The target is a YlxP-like protein from Gracilibacillus, or possibly one domain of it. Its binding site is a stretch of β-sheet bordered by loops that carry aromatic side chains.

Target sequence: MVVYAEVELLLYEPYSLKDKRSILSRLKNQLHKQLNVAVSEIDFQDIWQRSRLAIVTVSSSKDISEKIIQQAIDLIDSFLEVERTITNVEVR

Starting binder, a 91-residue helical miniprotein: HLTKREKRIREFADFLDEMQKKVQAVSDDDDEDVKDIRAAFFKKQKEVIKAFIAMTDEESTEESLQKAKQAIADTVAEFVKAKKAAKAAKQ

Folding the sequences together gives this model.
């Protein structure tokens, strides 16, 4: 069962695209280290203060996949550099 | 399908993008004299963002959106003023 999420972020302090990329790289590395997810930035690539991430997982059940996505969201919320704004989760 | 609250969050984010352009126009990455001014600005901006995003659907209104946008504009104006004062003090 596939669960897909789109998560929009505001980044508090990047003064450059390089700063944004560093923050997102650390976030993606933690997601990949801790969880069985694929993650990619799908919008606002050229905006220093914004991002939209697509996050997807697959498992044997809907409940397991939804829990993995919730754990990814919780990990994102632990990053002090970002504020999560709009979140959409879909079962696919 | 965005809720009314989520539509207001996007309008707020668009406004932040516009205000950040003003911040970038006066910023100097290597200027040690303004690091405290910059830190104070980002702390205030972060407080406004967190308070606005934390609002529930019932708390989020057009009035709360306009107040949050004004608070951001005020913090940017304070930052620009402080940068000008710091530059004048170097003479």
């Amino acid at each position: 069962m596939v669960v897909y999420a789109e998560v929009e972020l505001l980044l508090y302090e990047p003064y450059s695209l390089k700063d944004k990329r560093s923050i997102l790289s650390r976030l993606k590395n933690q997601l990949h280290k801790q969880l069985n997810v694929a993650v990619s930035e799908i919008d606002f690539q050229d905006i220093w203060q914004r991002s939209r991430l697509a996050i997807v997982t697959v498992s044997s059940s809907k409940d397991i996949s939804e829990k993995i996505i919730q754990q990814a969201i919780d990990l994102i919320d632990s990053f002090l550099e970002v504020e999560r704004t709009i979140t959409n989760v879909e079962v696919r | 399908h965005l809720t009314k609250r989520e539509k207001r969050i996007r309008e707020f984010a668009d406004f932040l993008d516009e205000m950040q352009k003003k911040v970038q126009a006066v910023s100097d990455d290597d200027d040690e004299d303004v690091k405290d001014i910059r830190a104070a600005f980002f702390k205030k901006q972060k407080e406004v963002i967190k308070a606005f995003i934390a609002m529930t659907d019932e708390e989020s209104t057009e009035e709360s959106l306009q107040k949050a946008k004004q608070a951001i504009a005020d913090t940017v104006a304070e930052f620009v003023k402080a940068k000008k004062a710091a530059k004048a003090a170097k003479q």

The binder's first helix lies across the sheet, where R10 pairs with target E8, and D14 and D17 pair with target R50. Its second helix meets target Y12, Y15 and E83. Nothing here is measured: all structures and binding effects are computational predictions. Each variant makes one or more swaps in the template, the best design so far.

## A charge at position 20

What happens when Q20E turns an amide on the first helix into an acid? The modelled interface improves. Glutamine only grazes target P14 and Q49, whereas glutamate rests against target I47 and W48 and hydrogen-bonds to the backbone of W48 and Q49. Carboxylates are good partners for backbone NH groups, which probably explains the gain. Q20E enters the template.

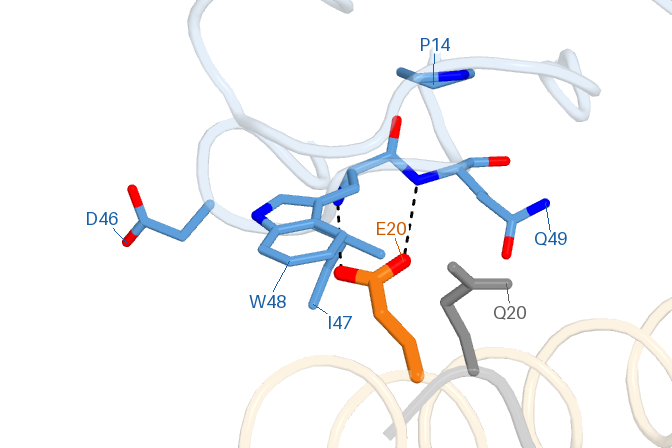
Q20E near target I47, W48 and Q49, with the old side chain gray, the new one orange and target residues blue. Here and below, any dashes link polar atoms that lie close in one sampled model; the text counts only contacts that most of the models share.

## More hydrophobic side chains

How do A13I, E20V and Q24M on the first helix fare with S27T in the following loop? Predicted affinity is far lower. Binder I13 adds contact with target T85 and M24 stays against target W48, but V20 loses the backbone hydrogen bonds and T27 lets go of target Y15. The lost polar contacts are plausible causes, though these swaps are not tested separately here.

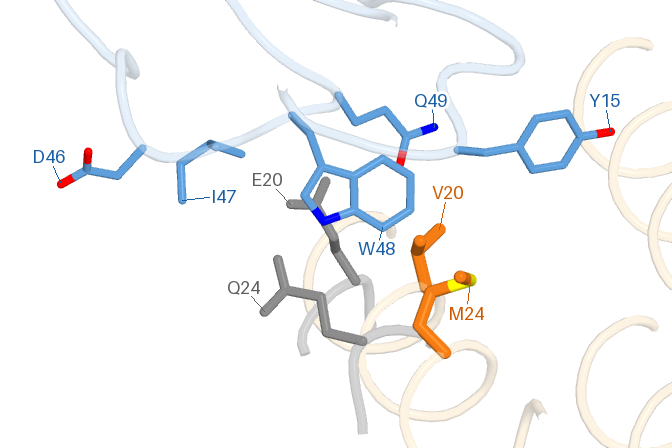
E20V and Q24M with target Y15 and D46 to Q49.

## Tryptophan at position 13

Is there room on the first helix for A13W? This swap is computed to be strongly unfavorable. Alanine sits against target R50, while tryptophan reaches target L10 and T85. The binder shifts, and its E6 and I9 come away from target I86. The large ring seems to displace the helix from its place on the sheet.

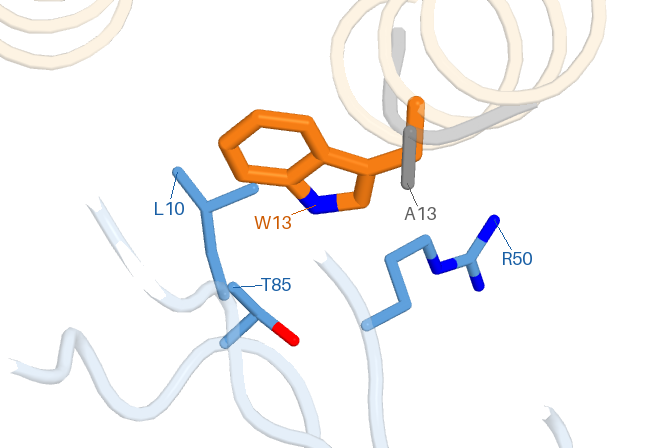
A13W among target L10, R50 and T85.

## Valine at position 20

What does E20V do alone? It is predicted to weaken binding greatly. Valine's side chain cannot hydrogen-bond to the backbone of target W48 and Q49, and it merely brushes Q49. Binder S27 and F79 also lose target Y15. This swap could by itself account for the decline in the earlier variant that contains it.

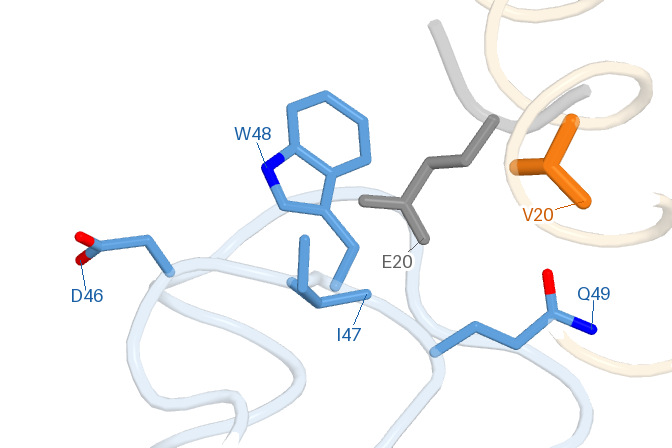
E20V beside target D46, I47, W48 and Q49.

## Along the second helix

Does the second helix accept K46M together with I53H? The modelled interface deteriorates sharply. In the template, K46 lies against target Y12 and I53 against target E83 and T85. The variant cannot be placed reliably on the target, so its contacts are unknown. Polar histidine may be a poor substitute for isoleucine, but either swap could be responsible.

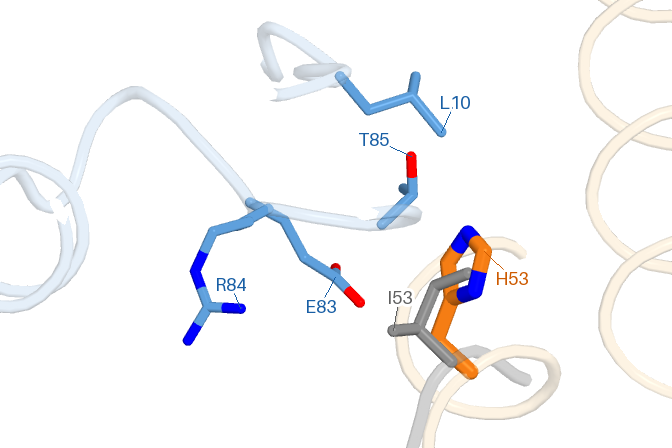
I53H with target L10, E83, R84 and T85.

## Two helices and their loop

Suppose we combine A13V on the first helix, S27T in the loop, and F42L and Q45R on the second helix? The set is predicted to be harmful. Binder V13 and L42 keep their predecessors' partners, and R45 adds a hydrogen bond to the backbone of target Y12. However, T27 loses target Y15, and E20 slips from target I47 and W48. The new bond apparently does not repay these losses.

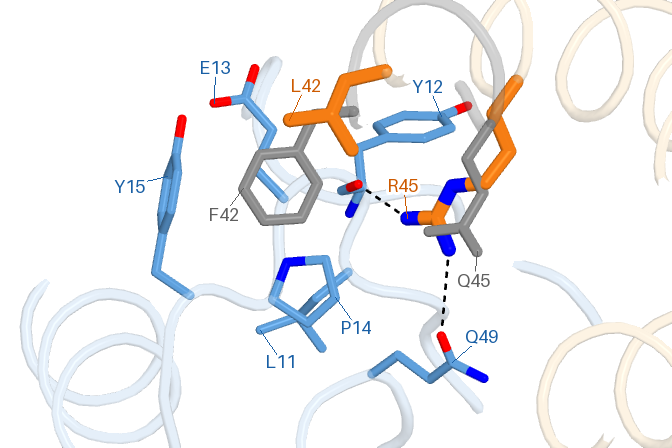
F42L and Q45R near target Y12, E13, Y15 and Q49.

## An amide and a lysine

What if E20Q restores the original glutamine while A39K adds a charge to the second helix? Predicted affinity is lower. Binder Q20 touches target Q49 without glutamate's backbone hydrogen bonds, and K39 only skims target Y15. Although A39K may contribute, the result fits a preference for glutamate at position 20.

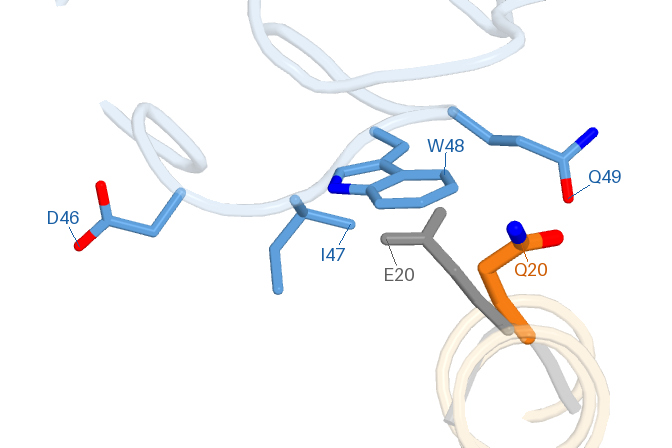
E20Q facing target D46 to Q49.

## An acid at position 24

One helical turn beyond position 20, what does Q24E do? It is computed to be highly unfavorable. Glutamine leans on target W48, but the variant has no dependable bound arrangement to inspect. Repulsion from target D46 or the binder's own E20 is a reasonable guess.

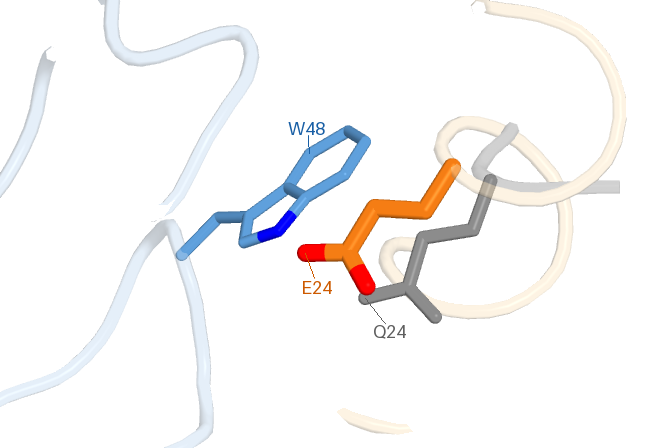
Q24E beside target W48, with the variant laid onto the template's pose.

## Charge reversal at position 21

Does it matter if K21D reverses a charge on the first helix? Binding is predicted to weaken severely. Lysine has no lasting target contact, and the variant's placement is uncertain, so contacts do not explain this. Aspartate is a poor helix former and would sit near binder D17 and E20, which might unsettle the helix. The template still carries only Q20E.

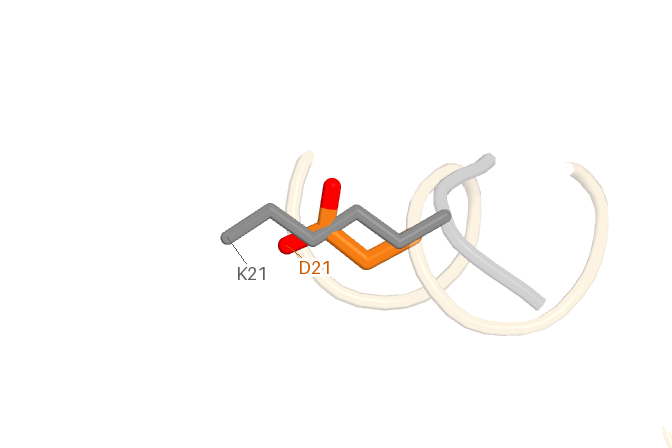
K21D, with no target residue close enough to draw.

## Where the first helix ends

How about Q24R late in the first helix, with S27A in the loop? Predicted affinity is higher. Arginine keeps the contact with target W48 and adds a hydrogen bond to the backbone of target D46, a job suited to its long chain and donor-rich tip. Alanine gives up serine's hydrogen bond to target Y15 but nestles against both Y15 and W48. Either may drive the gain, and both join the template.

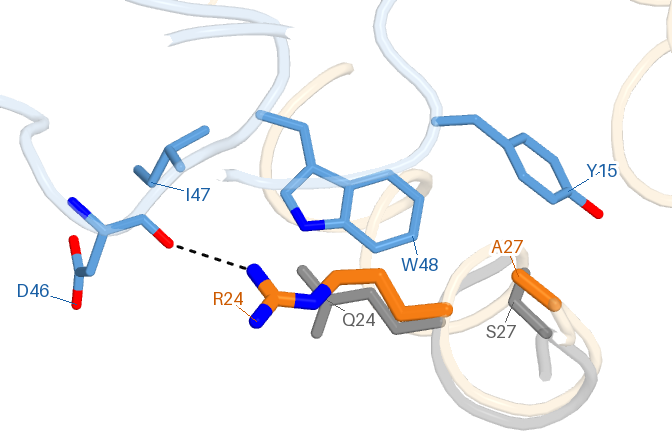
S27A and Q24R with target Y15, D46, I47 and W48.

## On the third helix

What follows when K81A trims a lysine on the third helix? The swap is predicted to be harmless, with no real gain either. Neither side chain makes sustained contact with the target, which probably explains the indifference. The template keeps K81.

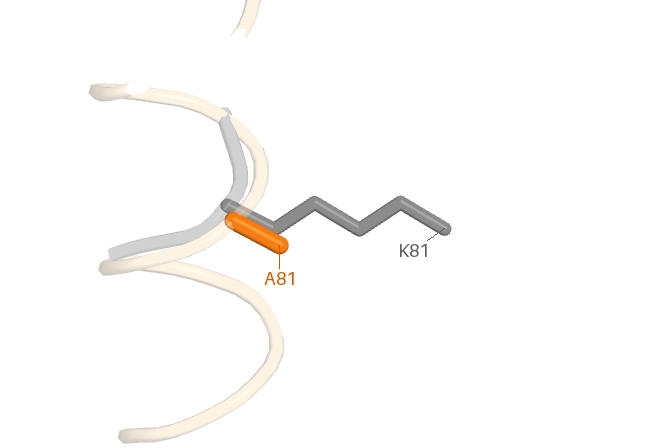
K81A, with no target residue within drawing range.

## Both ends of the first helix

What comes of adding an arginine with E6R and removing one with R24M? The modelled interface deteriorates greatly. Binder position 6 trades contact with target I86 for a hydrogen bond to target N88. Methionine still touches target W48 but cannot replace arginine's bond to the D46 backbone, and binder A27 and F79 lose target Y15. This suggests that R24 matters, without clearing E6R.

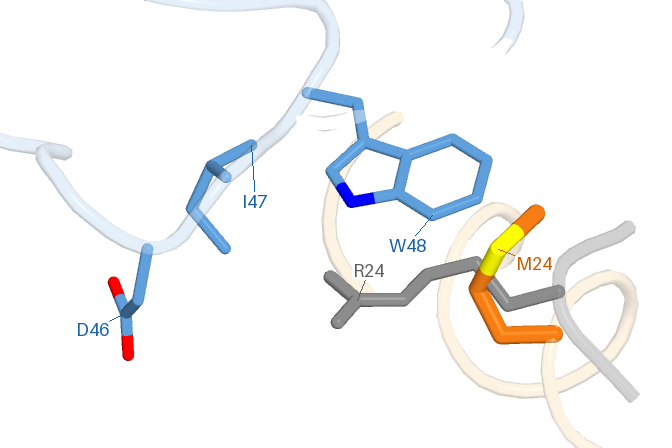
R24M near target D46, I47 and W48.

## A ring at position 16

How does the middle of the first helix respond to L16F? The swap is computed to be unfavorable. Phenylalanine keeps leucine's contact with target L10 and also reaches target Q49. Meanwhile binder A13, A27 and I53 lose target R50, Y15 and T85, respectively. In this template, accommodating the ring appears to cost contacts elsewhere, and L16 stays.

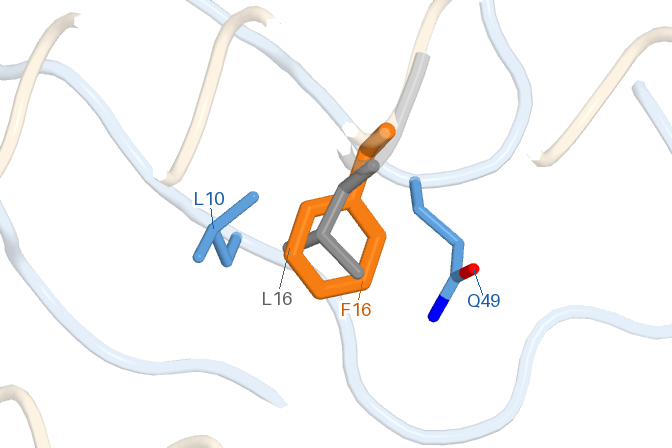
L16F with target L10 and Q49.

## A pair of aspartates

What is the effect of E6D on the first helix plus F42D on the second? Together they are predicted to be very harmful. Binder D6 still touches target I86. D42 hydrogen-bonds to target Y15, but it removes the ring that lay against that tyrosine and puts an acid beside target E13. Binder R24 also loses its bond to target D46. F42D is the likelier cause, though it is not isolated.

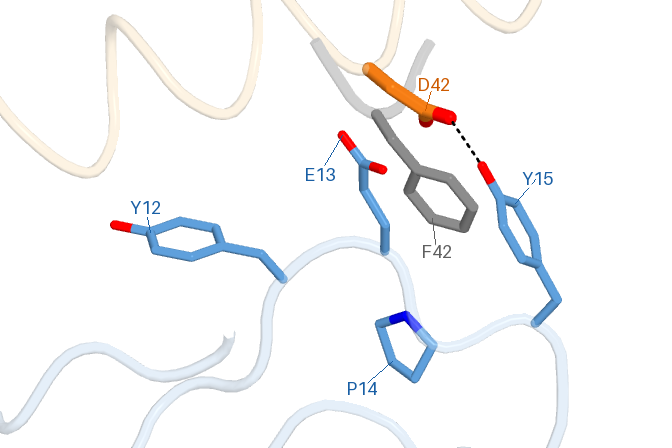
F42D beside target Y12, E13, P14 and Y15.

## Positions 16, 20, 29 and 46

Where do L16P and E20T on the first helix, D29E in the loop and K46M on the second helix lead? Predicted affinity falls steeply, and no trustworthy bound structure emerges. Proline may break the helix where leucine met target L10, and threonine is probably too short to replace glutamate at the target backbone. The individual effects cannot be separated.

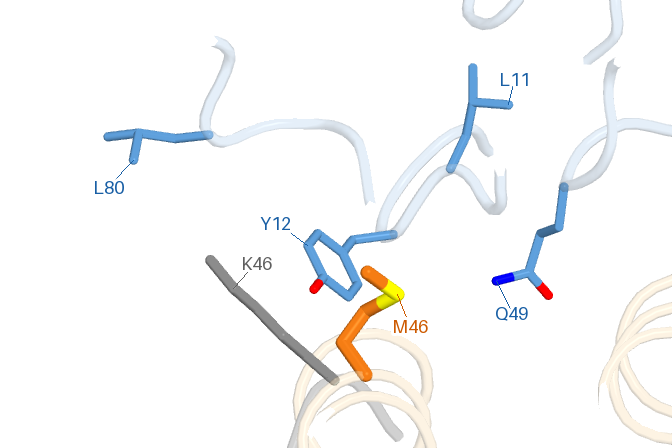
K46M near target L11, Y12, Q49 and L80, with the variant laid onto the template's pose.

## Positions 16, 17, 29 and 51

What if L16F comes with neighboring D17S, D29G in the loop and A51S on the second helix? This combination is predicted to strengthen binding, and it becomes the template. Binder F16 again meets target L10 and Q49, while S17 replaces a salt bridge to target R50 with a hydrogen bond. G29 and S51 have no stable target partner, and binder I49 gains target L10.

Since L16F alone is computed to be unfavorable, at least one companion must matter. Perhaps the smaller serine or a more flexible loop helps the ring settle, but the contacts do not say which.

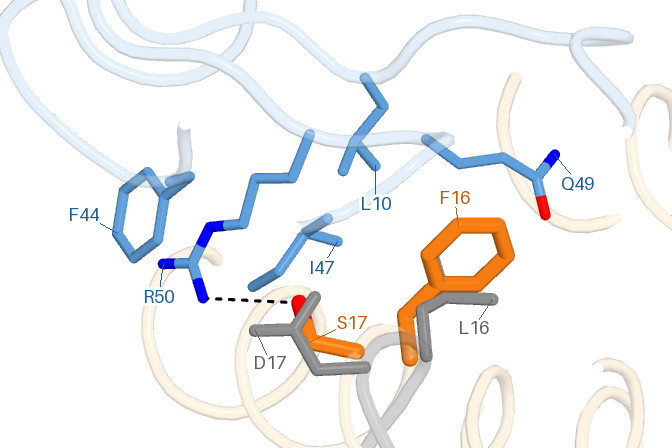
D17S and L16F with target L10, I47, Q49 and R50.

## A shorter acid and a leucine

How does the binder take E20D on the first helix with A27L in the loop? The modelled interface deteriorates, and neither swap is kept. Aspartate holds target I47 and the W48 backbone but misses the Q49 backbone, plausibly for lack of reach. Leucine touches target W48 but loses target Y15, as does binder F79. Either change in size could be the cause.

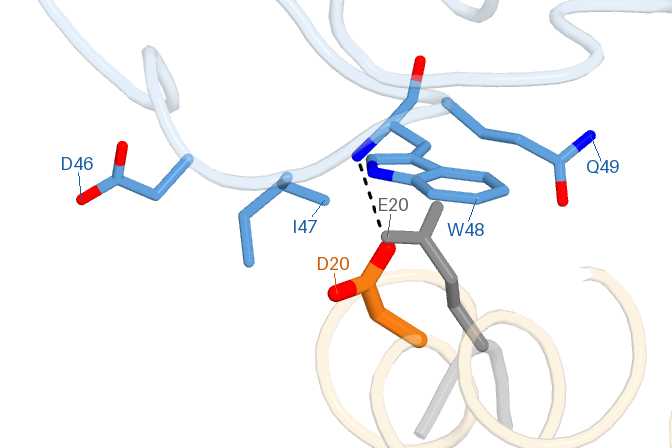
E20D next to target D46, I47, W48 and Q49.

## What the target favors

The best design carries L16F, D17S, Q20E, Q24R, S27A, D29G and A51S. Its predicted binding is far better than that of the starting design, and its interface is modelled with confidence.

Its sequence: HLTKREKRIREFADFFSEMEKKVRAVADGDDEDVKDIRAAFFKKQKEVIKSFIAMTDEESTEESLQKAKQAIADTVAEFVKAKKAAKAAKQ

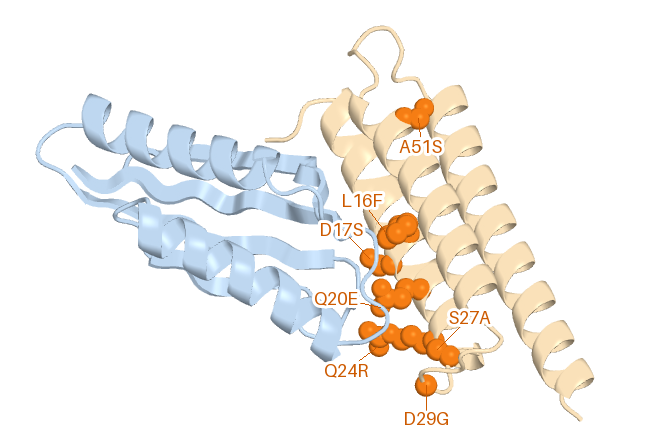
The final complex, with the target pale blue, the binder pale orange and side chains that differ from the start as orange spheres.

The predictions most clearly favor side chains that hydrogen-bond to the backbone of the target loop from D46 to Q49. Glutamate at binder position 20 has the most direct support. Arginine at 24 is favored together with a small alanine at 27, which fits against target Y15 and W48.

Across the sheet, the favored design uses hydrophobic I9, F12, F16, I49 and I53 to cover the area around target L10, T85 and I86, although F16 is favored only with its accompanying swaps. Binder R10, D14 and K50 complement the charges of target E8, R50 and E83. Binder F42 lies against target Y15, and K46 against target Y12.

The predictions argue against a bulky ring at binder position 13, valine at 20, and the acids tried at 21 and 24. Combined swaps also caution against proline at 16, aspartate at 42, and changing K46 and I53 together. Positions without target contacts deserve care too, since trimming K81 is predicted to be harmless while reversing the charge of K21 is predicted to be very harmful.